Side-chain choices in a nanobody against a bacterial glyoxalase-family protein

The starting design is a 113-residue nanobody set against a bacterial glyoxalase/bleomycin resistance protein/dioxygenase. Every structure and binding outcome described here comes from computation, not measurement. Residues are numbered sequentially along each chain, without an antibody numbering scheme.

Target sequence: MKRFHIALAVANLDDSIADYSRRLGQPPSAIVPGKYAMWRTDLLNFSINETPAQAGQLRHVGFEDDSAAAYSSSVDVNGLEWELFSAAEQDARIVSTYGKAVRSTPL

Starting nanobody: EVQLVESGGGVVQPGGSLRLSCVASRIDVSDYAMAWYRQTPGNQRDWLATISIDGETYYADSVKGRFTVSRDNAKNTVYLQMNSLRPEDTALYYCRDEEDQYWGQGTLVTVSS

Computed backbone of the complex, before any changes:
Amino acid sequence: MKRFHIALAVANLDDSIADYSRRLGQPPSAIVPGKYAMWRTDLLNFSINETPAQAGQLRHVGFEDDSAAAYSSSVDVNGLEWELFSAAEQDARIVSTYGKAVRSTPL
Amino acid sequence: EVQLVESGGGVVQPGGSLRLSCVASRIDVSDYAMAWYRQTPGNQRDWLATISIDGETYYADSVKGRFTVSRDNAKNTVYLQMNSLRPEDTALYYCRDEEDQYWGQGTLVTVSS
Repeated sequence: MKRFHIALAVANLDDSIADYSRRLGQPPSAIVPGKYAMWRTDLLNFSINETPAQAGQLRHVGFEDDSAAAYSSSVDVNGLEWELFSAAEQDARIVSTYGKAVRSTPL
Repeated sequence: EVQLVESGGGVVQPGGSLRLSCVASRIDVSDYAMAWYRQTPGNQRDWLATISIDGETYYADSVKGRFTVSRDNAKNTVYLQMNSLRPEDTALYYCRDEEDQYWGQGTLVTVSS
């Protein structure tokens, strides 16, 4: 298993990118302006979506695992969604979901 | 609240075809990436196909060449054309708004040998 995945709703994407980049010690691995950002650290796949009404709420969790054959999800006994995906599948899903606005820059 | 209603499931012989429909309300299917998933007895929803906002299509390896996703914006409907069906395609099929992550109710497809 490569990374644990956490997805949060946030009120303001740019403010959150600044705060979470400082806390995580690196810039985002992917940004969709006005909508989405994701960090890949050694152990964590951390993503945020700009949905002000739900700010602070956990959207879902999961596992990024390079052995995953395809993107899948399930719902646990408490109603929380758990995703399973490879890094490559997540990158493809970001492009298919958000289109050309994706900026994938590890620098 | 967004509603997605799948239909078109049924019983079909191996090698047969079905077309599933997903009718949306309170969103326009042209404004979102729309996707199809299926849930087998293992209780996971496996991604199958996505049609992006720009109309580009993406497929899981397990269905590439057999399934086609499309949409009709005038009917606010997303389709999944399933050809060359196999017993392992038996599942509950869902559509989903990929950005906001709203799910449909599902439609059952049974491929009986």

The nanobody sits on the target using both framework and loops. Its framework residues Tyr37, Gln44, Arg45 and Trp47 lie along target Tyr71 to Ser73, with Arg45 and Trp47 making backbone-to-backbone hydrogen bonds. Binder Ala33 in CDR1 and Tyr58 in CDR2 rest on a target helix, at Thr97 and Ser96 respectively. In CDR3, binder Arg96, Glu98 and Glu99 form salt bridges with target Glu81, Arg93 and Lys35, in that order. Each candidate is built from, and compared with, the baseline, meaning the best design so far.

The first candidate, D54V+R96K, is predicted to be severely damaging. Binder Asp54 in CDR2 only grazes target Lys100 in the baseline, while binder Arg96 pairs with target Glu81 close to the like-charged Arg93. The candidate has no reliable pose. Lysine may be unable to reproduce arginine's geometry, but either substitution could be responsible.

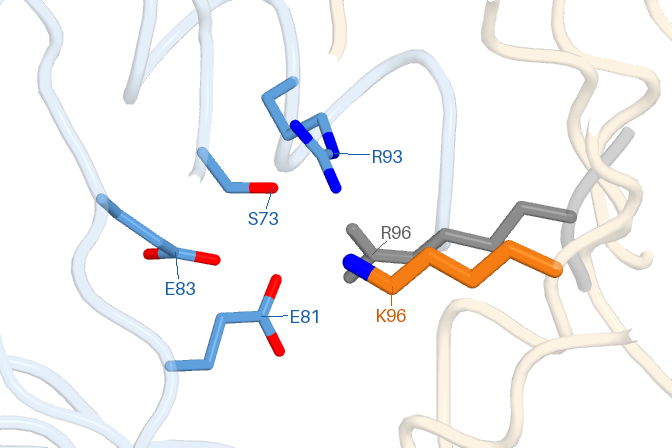
R96K near target Ser73, Glu81, Glu83 and Arg93, with the old side chain gray, the new one orange and target residues blue. The close-ups each come from a single predicted structure, whose polar contacts are dashed; the text goes by what most predictions agree on, which may be fewer bonds.

D54Y+R96G also gives a large predicted loss, again without a dependable pose. Glycine removes the side chain that reaches target Glu81 and makes CDR3 more flexible, while tyrosine adds bulk near target Lys100. Their effects cannot be separated here.

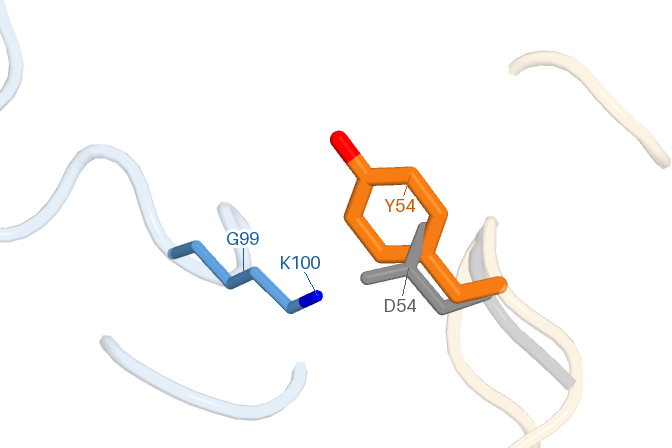
D54Y, laid onto the baseline pose, with target Gly99 and Lys100.

Q101E is predicted to be advantageous. Binder Gln101 in CDR3 hydrogen-bonds to target His60, and glutamate keeps that bond while adding a salt bridge to target Arg59. The two side chains are nearly the same shape, so the benefit probably comes from charge, despite some like-charge proximity to target Glu83. This candidate becomes the baseline.

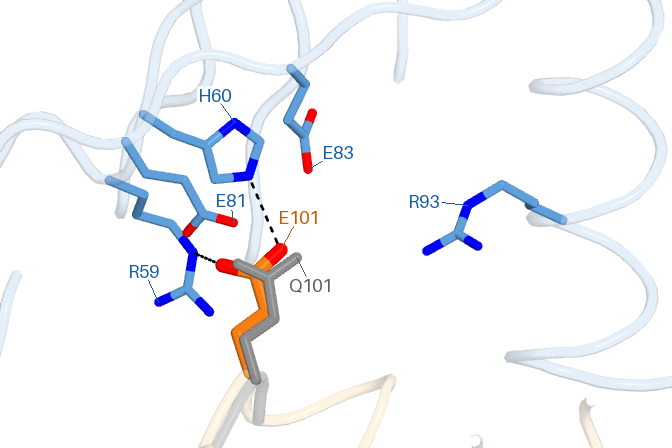
Q101E among target Arg59, His60, Glu81, Glu83 and Arg93.

At the same position, E101L brings a large predicted loss. Leucine lies against target Arg59 but can form neither the salt bridge to it nor the hydrogen bond to His60. Elsewhere, binder Arg45 loses a salt bridge to target Glu81. Nonpolar contact seems a poor replacement at this polar site, and Glu101 stays.

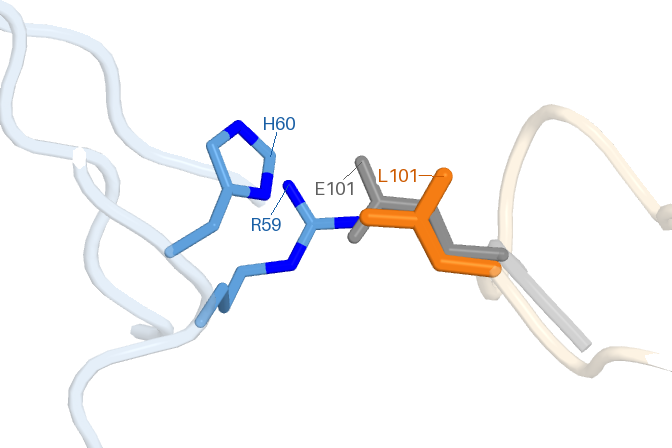
E101L beside target Arg59 and His60.

E98H+E99R is predicted to be highly damaging. In the baseline, these CDR3 glutamates pair with target Arg93 and Lys35 and lean on target Thr97 and Tyr98. No convincing pose emerges once they are replaced, plausibly because both negative charges vanish and a positive one arrives in an already basic region.

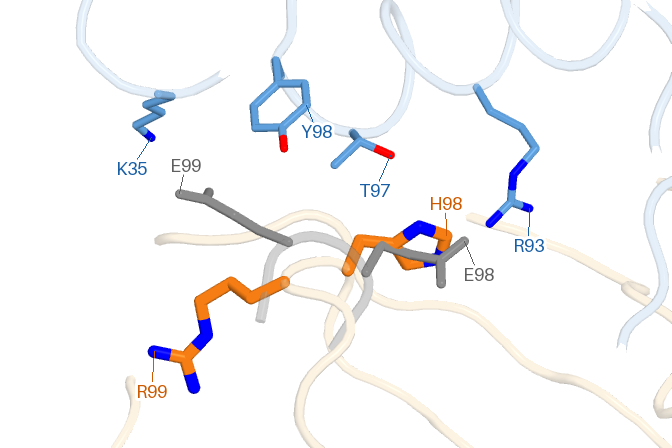
E98H+E99R, laid onto the baseline pose, with target Lys35, Arg93, Thr97 and Tyr98.

The candidate E56D+E99Y is a predicted loss. Binder Asp56 in CDR2 finds a salt bridge to target Lys100, where glutamate has no lasting contact. Binder Tyr99 still rests on target Tyr98 but gives up the salt bridge to Lys35. The new pairing may not make up for the old one, and neither substitution is kept.

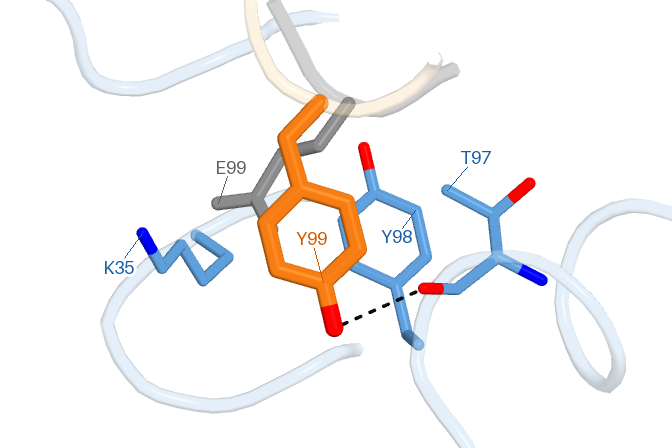
E99Y with target Lys35, Thr97 and Tyr98.

D54Y on its own is predicted to be damaging. The binder's aspartate brushes target Gly99 and Lys100, whereas tyrosine settles against Gly99, and these contacts do not explain the decline. The complex does keep a pose, which hints that R96G contributed to the larger loss seen earlier, although the baseline has since changed.

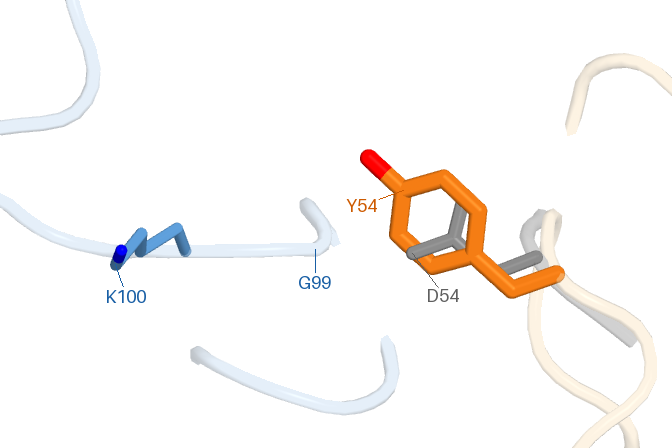
D54Y beside target Gly99 and Lys100.

D54Y+Y58R yields a predicted gain. Binder Tyr54 only skims target Gly99 and Lys100. Position 58 trades tyrosine's contact with target Ser96 for arginine's salt bridge to Glu89 and contact with Ala92, although it now lies near the like-charged Arg93. Since D54Y alone fares worse on the same baseline, the arginine is the likely source of the gain, perhaps because it can reach an acid farther along the helix. Both substitutions are carried forward.

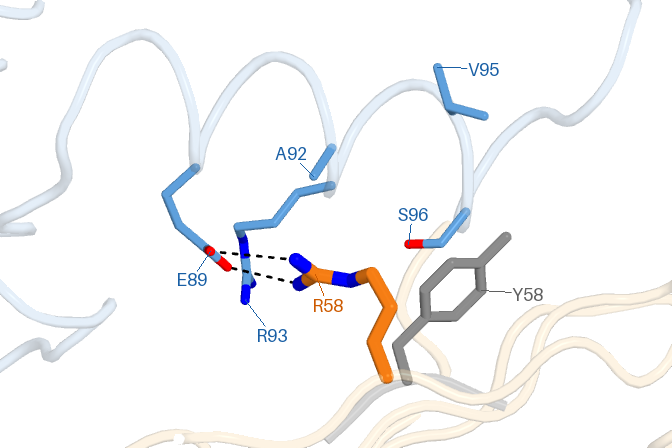
Y58R with target Glu89, Ala92, Arg93, Val95 and Ser96.

I53P is predicted to be tolerated, with no real change. Isoleucine and proline at this CDR2 position both make only glancing contact with target Ser96, so the side chain appears to contribute little. The baseline keeps Ile53.

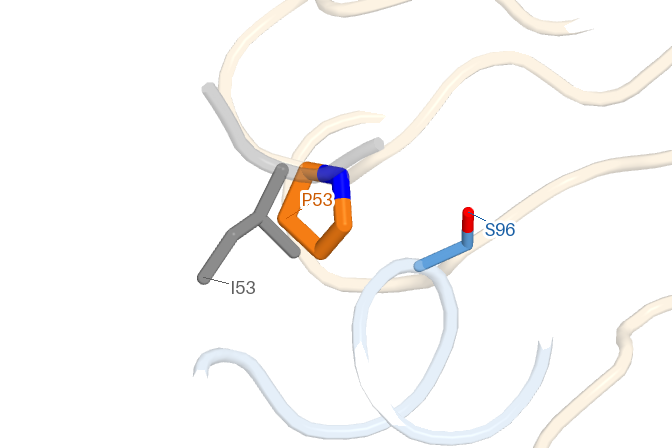
I53P near target Ser96.

For A33G, the result is a large predicted loss. Binder Ala33 rests on target Thr97, while glycine scarcely reaches Ser96 or Thr97, and binder Glu98 picks up contact with Thr97. The methyl group may fill a small space or steady CDR1, but the contacts alone hardly account for so large an effect.

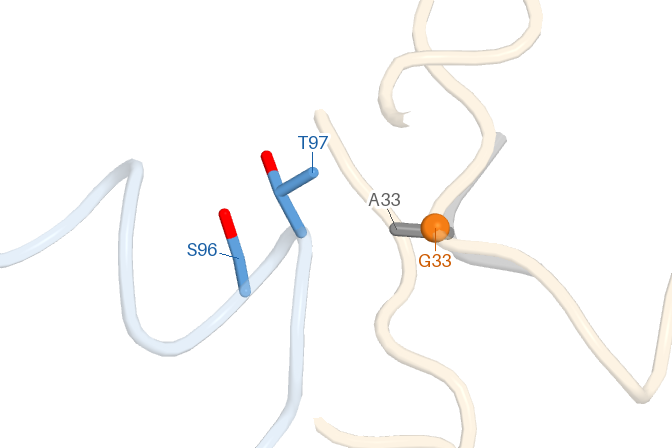
A33G facing target Ser96 and Thr97.

T57N+D100N is predicted to be advantageous. Binder position 57 in CDR2 has no persistent target contact before or after, and Asn100 in CDR3 just brushes target Arg59, where aspartate has no stable contact. The clearer changes lie elsewhere: binder Gln44 gains contact with target Ser73 and Ser74, and binder Ser52 hydrogen-bonds to the backbone of target Ser96. The benefit may therefore be indirect, and neither substitution can be singled out. Both join the baseline, in which binder Tyr54 now hydrogen-bonds to target Lys35 and lies along Thr97 to Gly99.

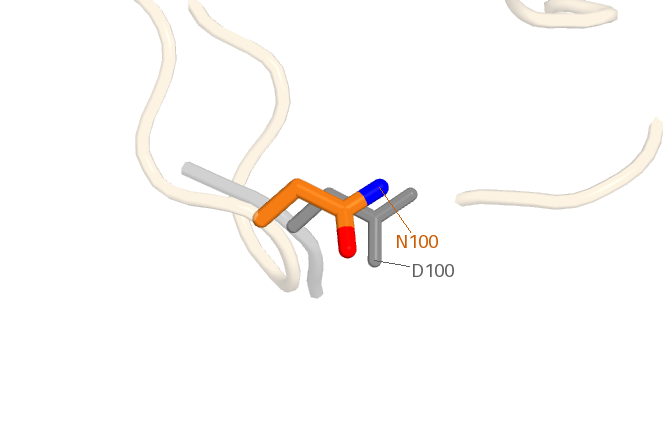
D100N, with no target residue close enough to be drawn.

A predicted loss follows from S52D+E98Q. In CDR2, binder Asp52 still touches target Ser96 but lacks serine's hydrogen bond to its backbone. Binder Gln98 loses the salt bridge to target Arg93 and makes only faint contact there and at Thr97. Binder Tyr54 also comes away from target Lys35, Thr97 and Tyr98. Each substitution removes a polar interaction, so both may contribute.

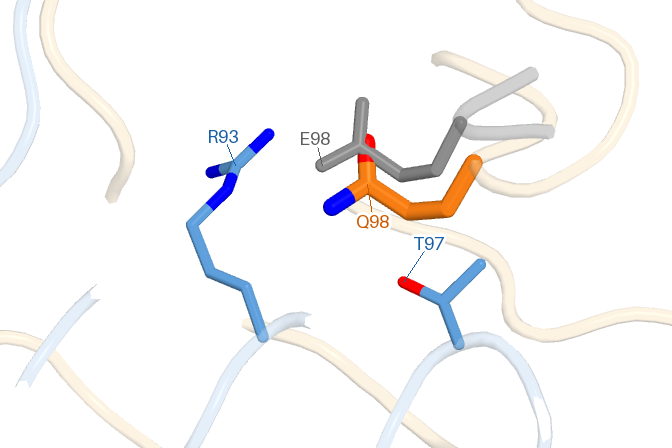
E98Q with target Arg93 and Thr97.

A33L+S52R is predicted to be severely damaging, and no trustworthy pose is found. In this baseline, binder Ala33 lightly touches target Ser96 and Thr97, and binder Ser52 bonds to the backbone of Ser96. Two much larger side chains may crowd the helix, with the arginine also bringing positive charge toward target Arg93.

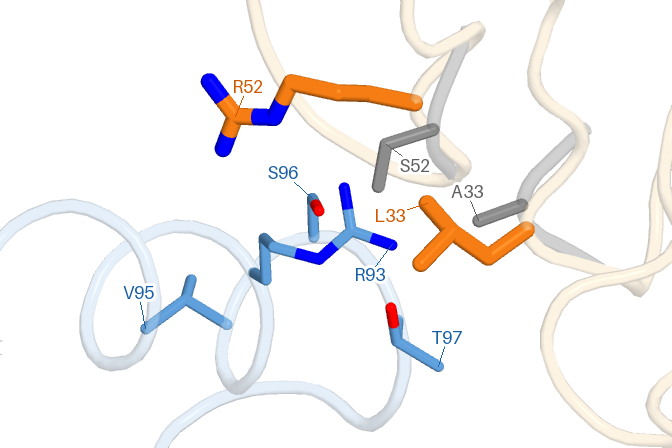
A33L+S52R, laid onto the baseline pose, with target Arg93, Val95, Ser96 and Thr97.

D28L is predicted to be tolerated and essentially neutral. This CDR1 position has no sustained contact with the target as either aspartate or leucine, which probably explains why such different chemistry matters so little. The baseline is unchanged.

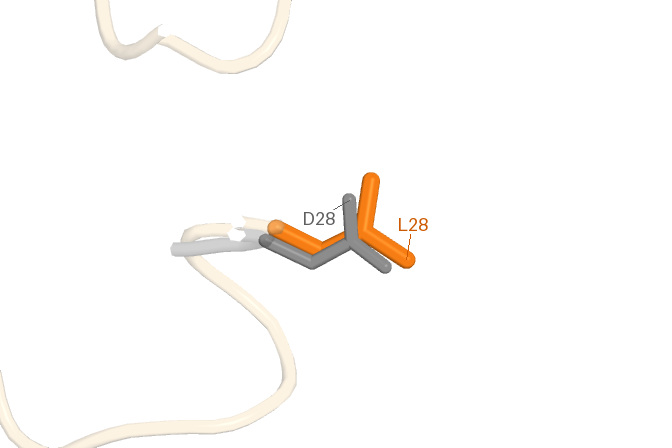
D28L, with no target residue near enough to be shown.

With S52Y+E99K comes a large predicted loss, and the complex cannot be placed with confidence. Tyrosine puts a bulky ring where the binder's serine sits against target Ser96. Lysine reverses the charge that pairs with target Lys35. Crowding, repulsion or both could be the cause.

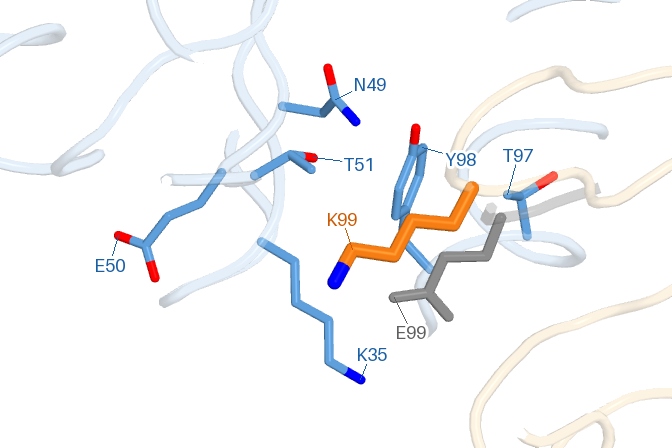
E99K among target Lys35, Asn49, Glu50, Thr51, Thr97 and Tyr98.

T50N+E99M is predicted to be damaging. Binder Asn50 in CDR2 hydrogen-bonds to target Ser96, which threonine only grazes. Binder Met99 rests on target Thr97 in place of glutamate's contacts with Lys35 and Tyr98. CDR2 also rearranges its hydrogen bonds, with binder Tyr54 losing the one to target Lys35. Leaving that lysine without its partners may outweigh the new bonds, though the substitutions are not separated.

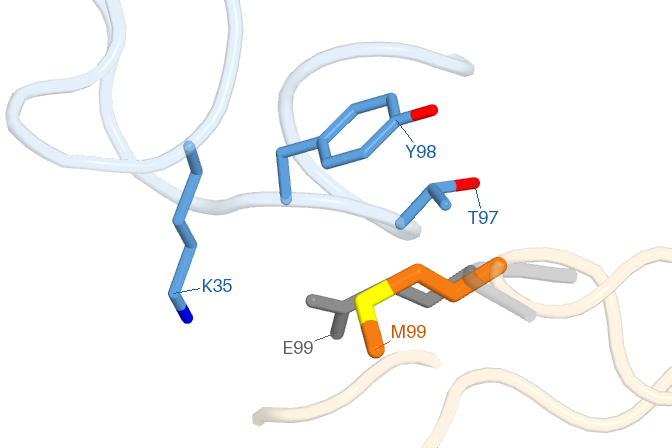
E99M with target Lys35, Thr97 and Tyr98.

Y54V is predicted to be tolerated, leaving the design about level. Binder Tyr54 hydrogen-bonds to target Lys35 and the Tyr98 backbone and covers Thr97 to Gly99, while valine keeps only the Gly99 contact. Binder Ile53 may compensate, since it gains contact with target Tyr98 and a backbone hydrogen bond to Ser96 as binder Ser52 loses its own. A well-connected residue can thus be replaceable. The baseline retains Tyr54.

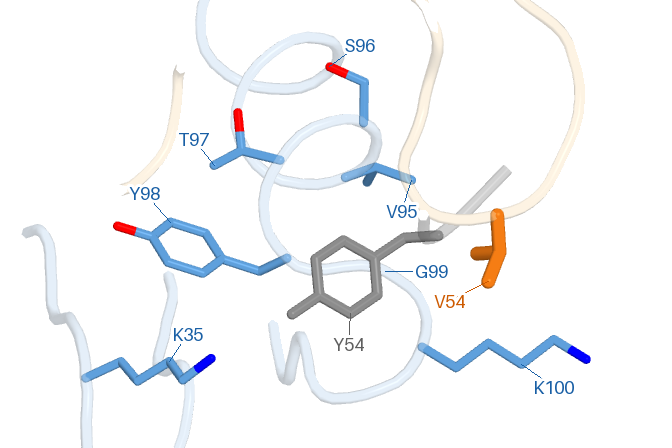
Y54V with target Lys35 and the stretch from Val95 to Lys100.

S52T+R58V produces a large predicted loss. Binder Thr52 touches target Ser96 without the backbone hydrogen bond. Binder Val58 barely reaches Ser96 and loses arginine's contacts with target Glu89 and Ala92, and binder Tyr54 loses much of its hold as well. The result fits a useful role for Arg58, but the threonine may share the blame.

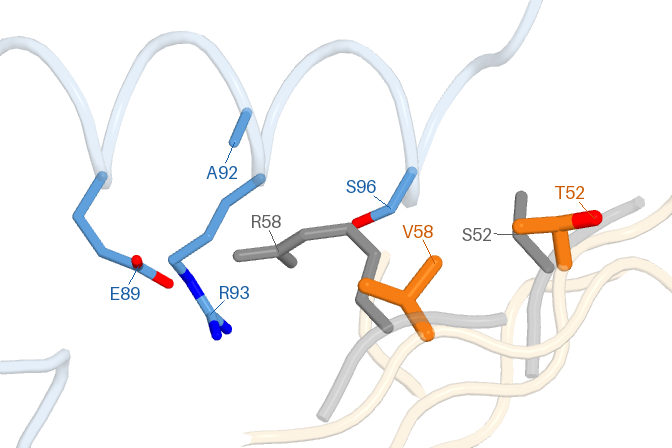
S52T+R58V with target Glu89, Ala92, Arg93 and Ser96.

E99S is predicted to be highly damaging. The binder's glutamate pairs with target Lys35 and rests on Tyr98, whereas the short, neutral serine only skims Thr97 and Tyr98. New interactions elsewhere, including a restored salt bridge from binder Arg96 to target Glu81, do not rescue it. This single substitution shows that position 99 matters in itself, probably through both charge and reach.

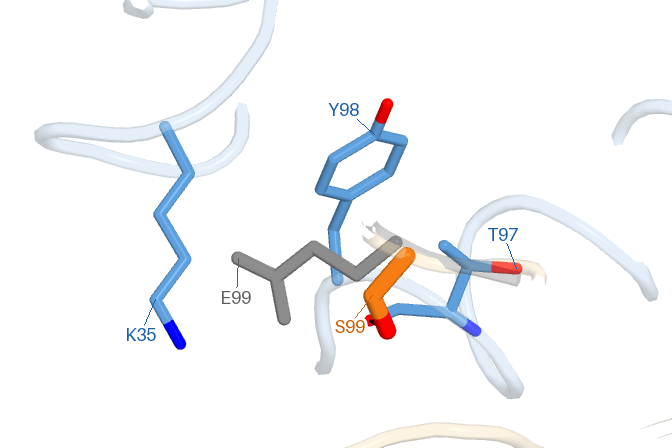
E99S with target Lys35, Thr97 and Tyr98.

The best design overall carries D54Y+T57N+Y58R+D100N+Q101E. It represents a large predicted gain over the start, and its interface is modelled with confidence.

Final nanobody: EVQLVESGGGVVQPGGSLRLSCVASRIDVSDYAMAWYRQTPGNQRDWLATISIYGENRYADSVKGRFTVSRDNAKNTVYLQMNSLRPEDTALYYCRDEENEYWGQGTLVTVSS

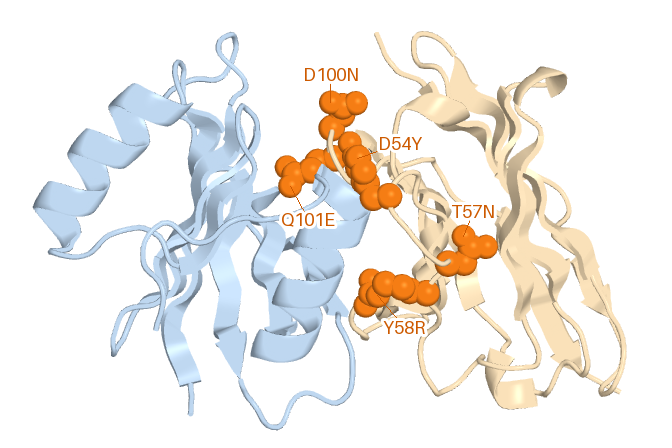
The whole final complex, with the target pale blue, the binder pale orange and the side chains that differ from the start as orange spheres.

For this target, the predictions favor an acidic CDR3 facing a set of basic residues. Binder Glu99 should meet target Lys35, and binder Glu101 should meet Arg59 and His60, and single substitutions support both. Binder Glu98 against target Arg93 also appears worth keeping, although it is only ever changed in pairs. Along the helix, the predictions favor arginine at binder position 58 to reach target Glu89, and small residues close to Ser96 and Thr97, namely alanine at 33 and serine at 52.

The binder's framework residues Tyr37, Gln44, Arg45 and Trp47 hold target Tyr71 to Ser74 in the final model, but their importance is untested. Binder Arg96 is prudent to retain, though its role is uncertain and its salt bridge is absent from that model. The asparagines at binder positions 57 and 100 are favored as a pair, while positions 28, 53 and 54 allow some variation. The predictions weigh against neutralizing or reversing the CDR3 glutamates at the interface, shrinking Ala33 to glycine and, less certainly, placing bulky side chains at binder positions 33 and 52.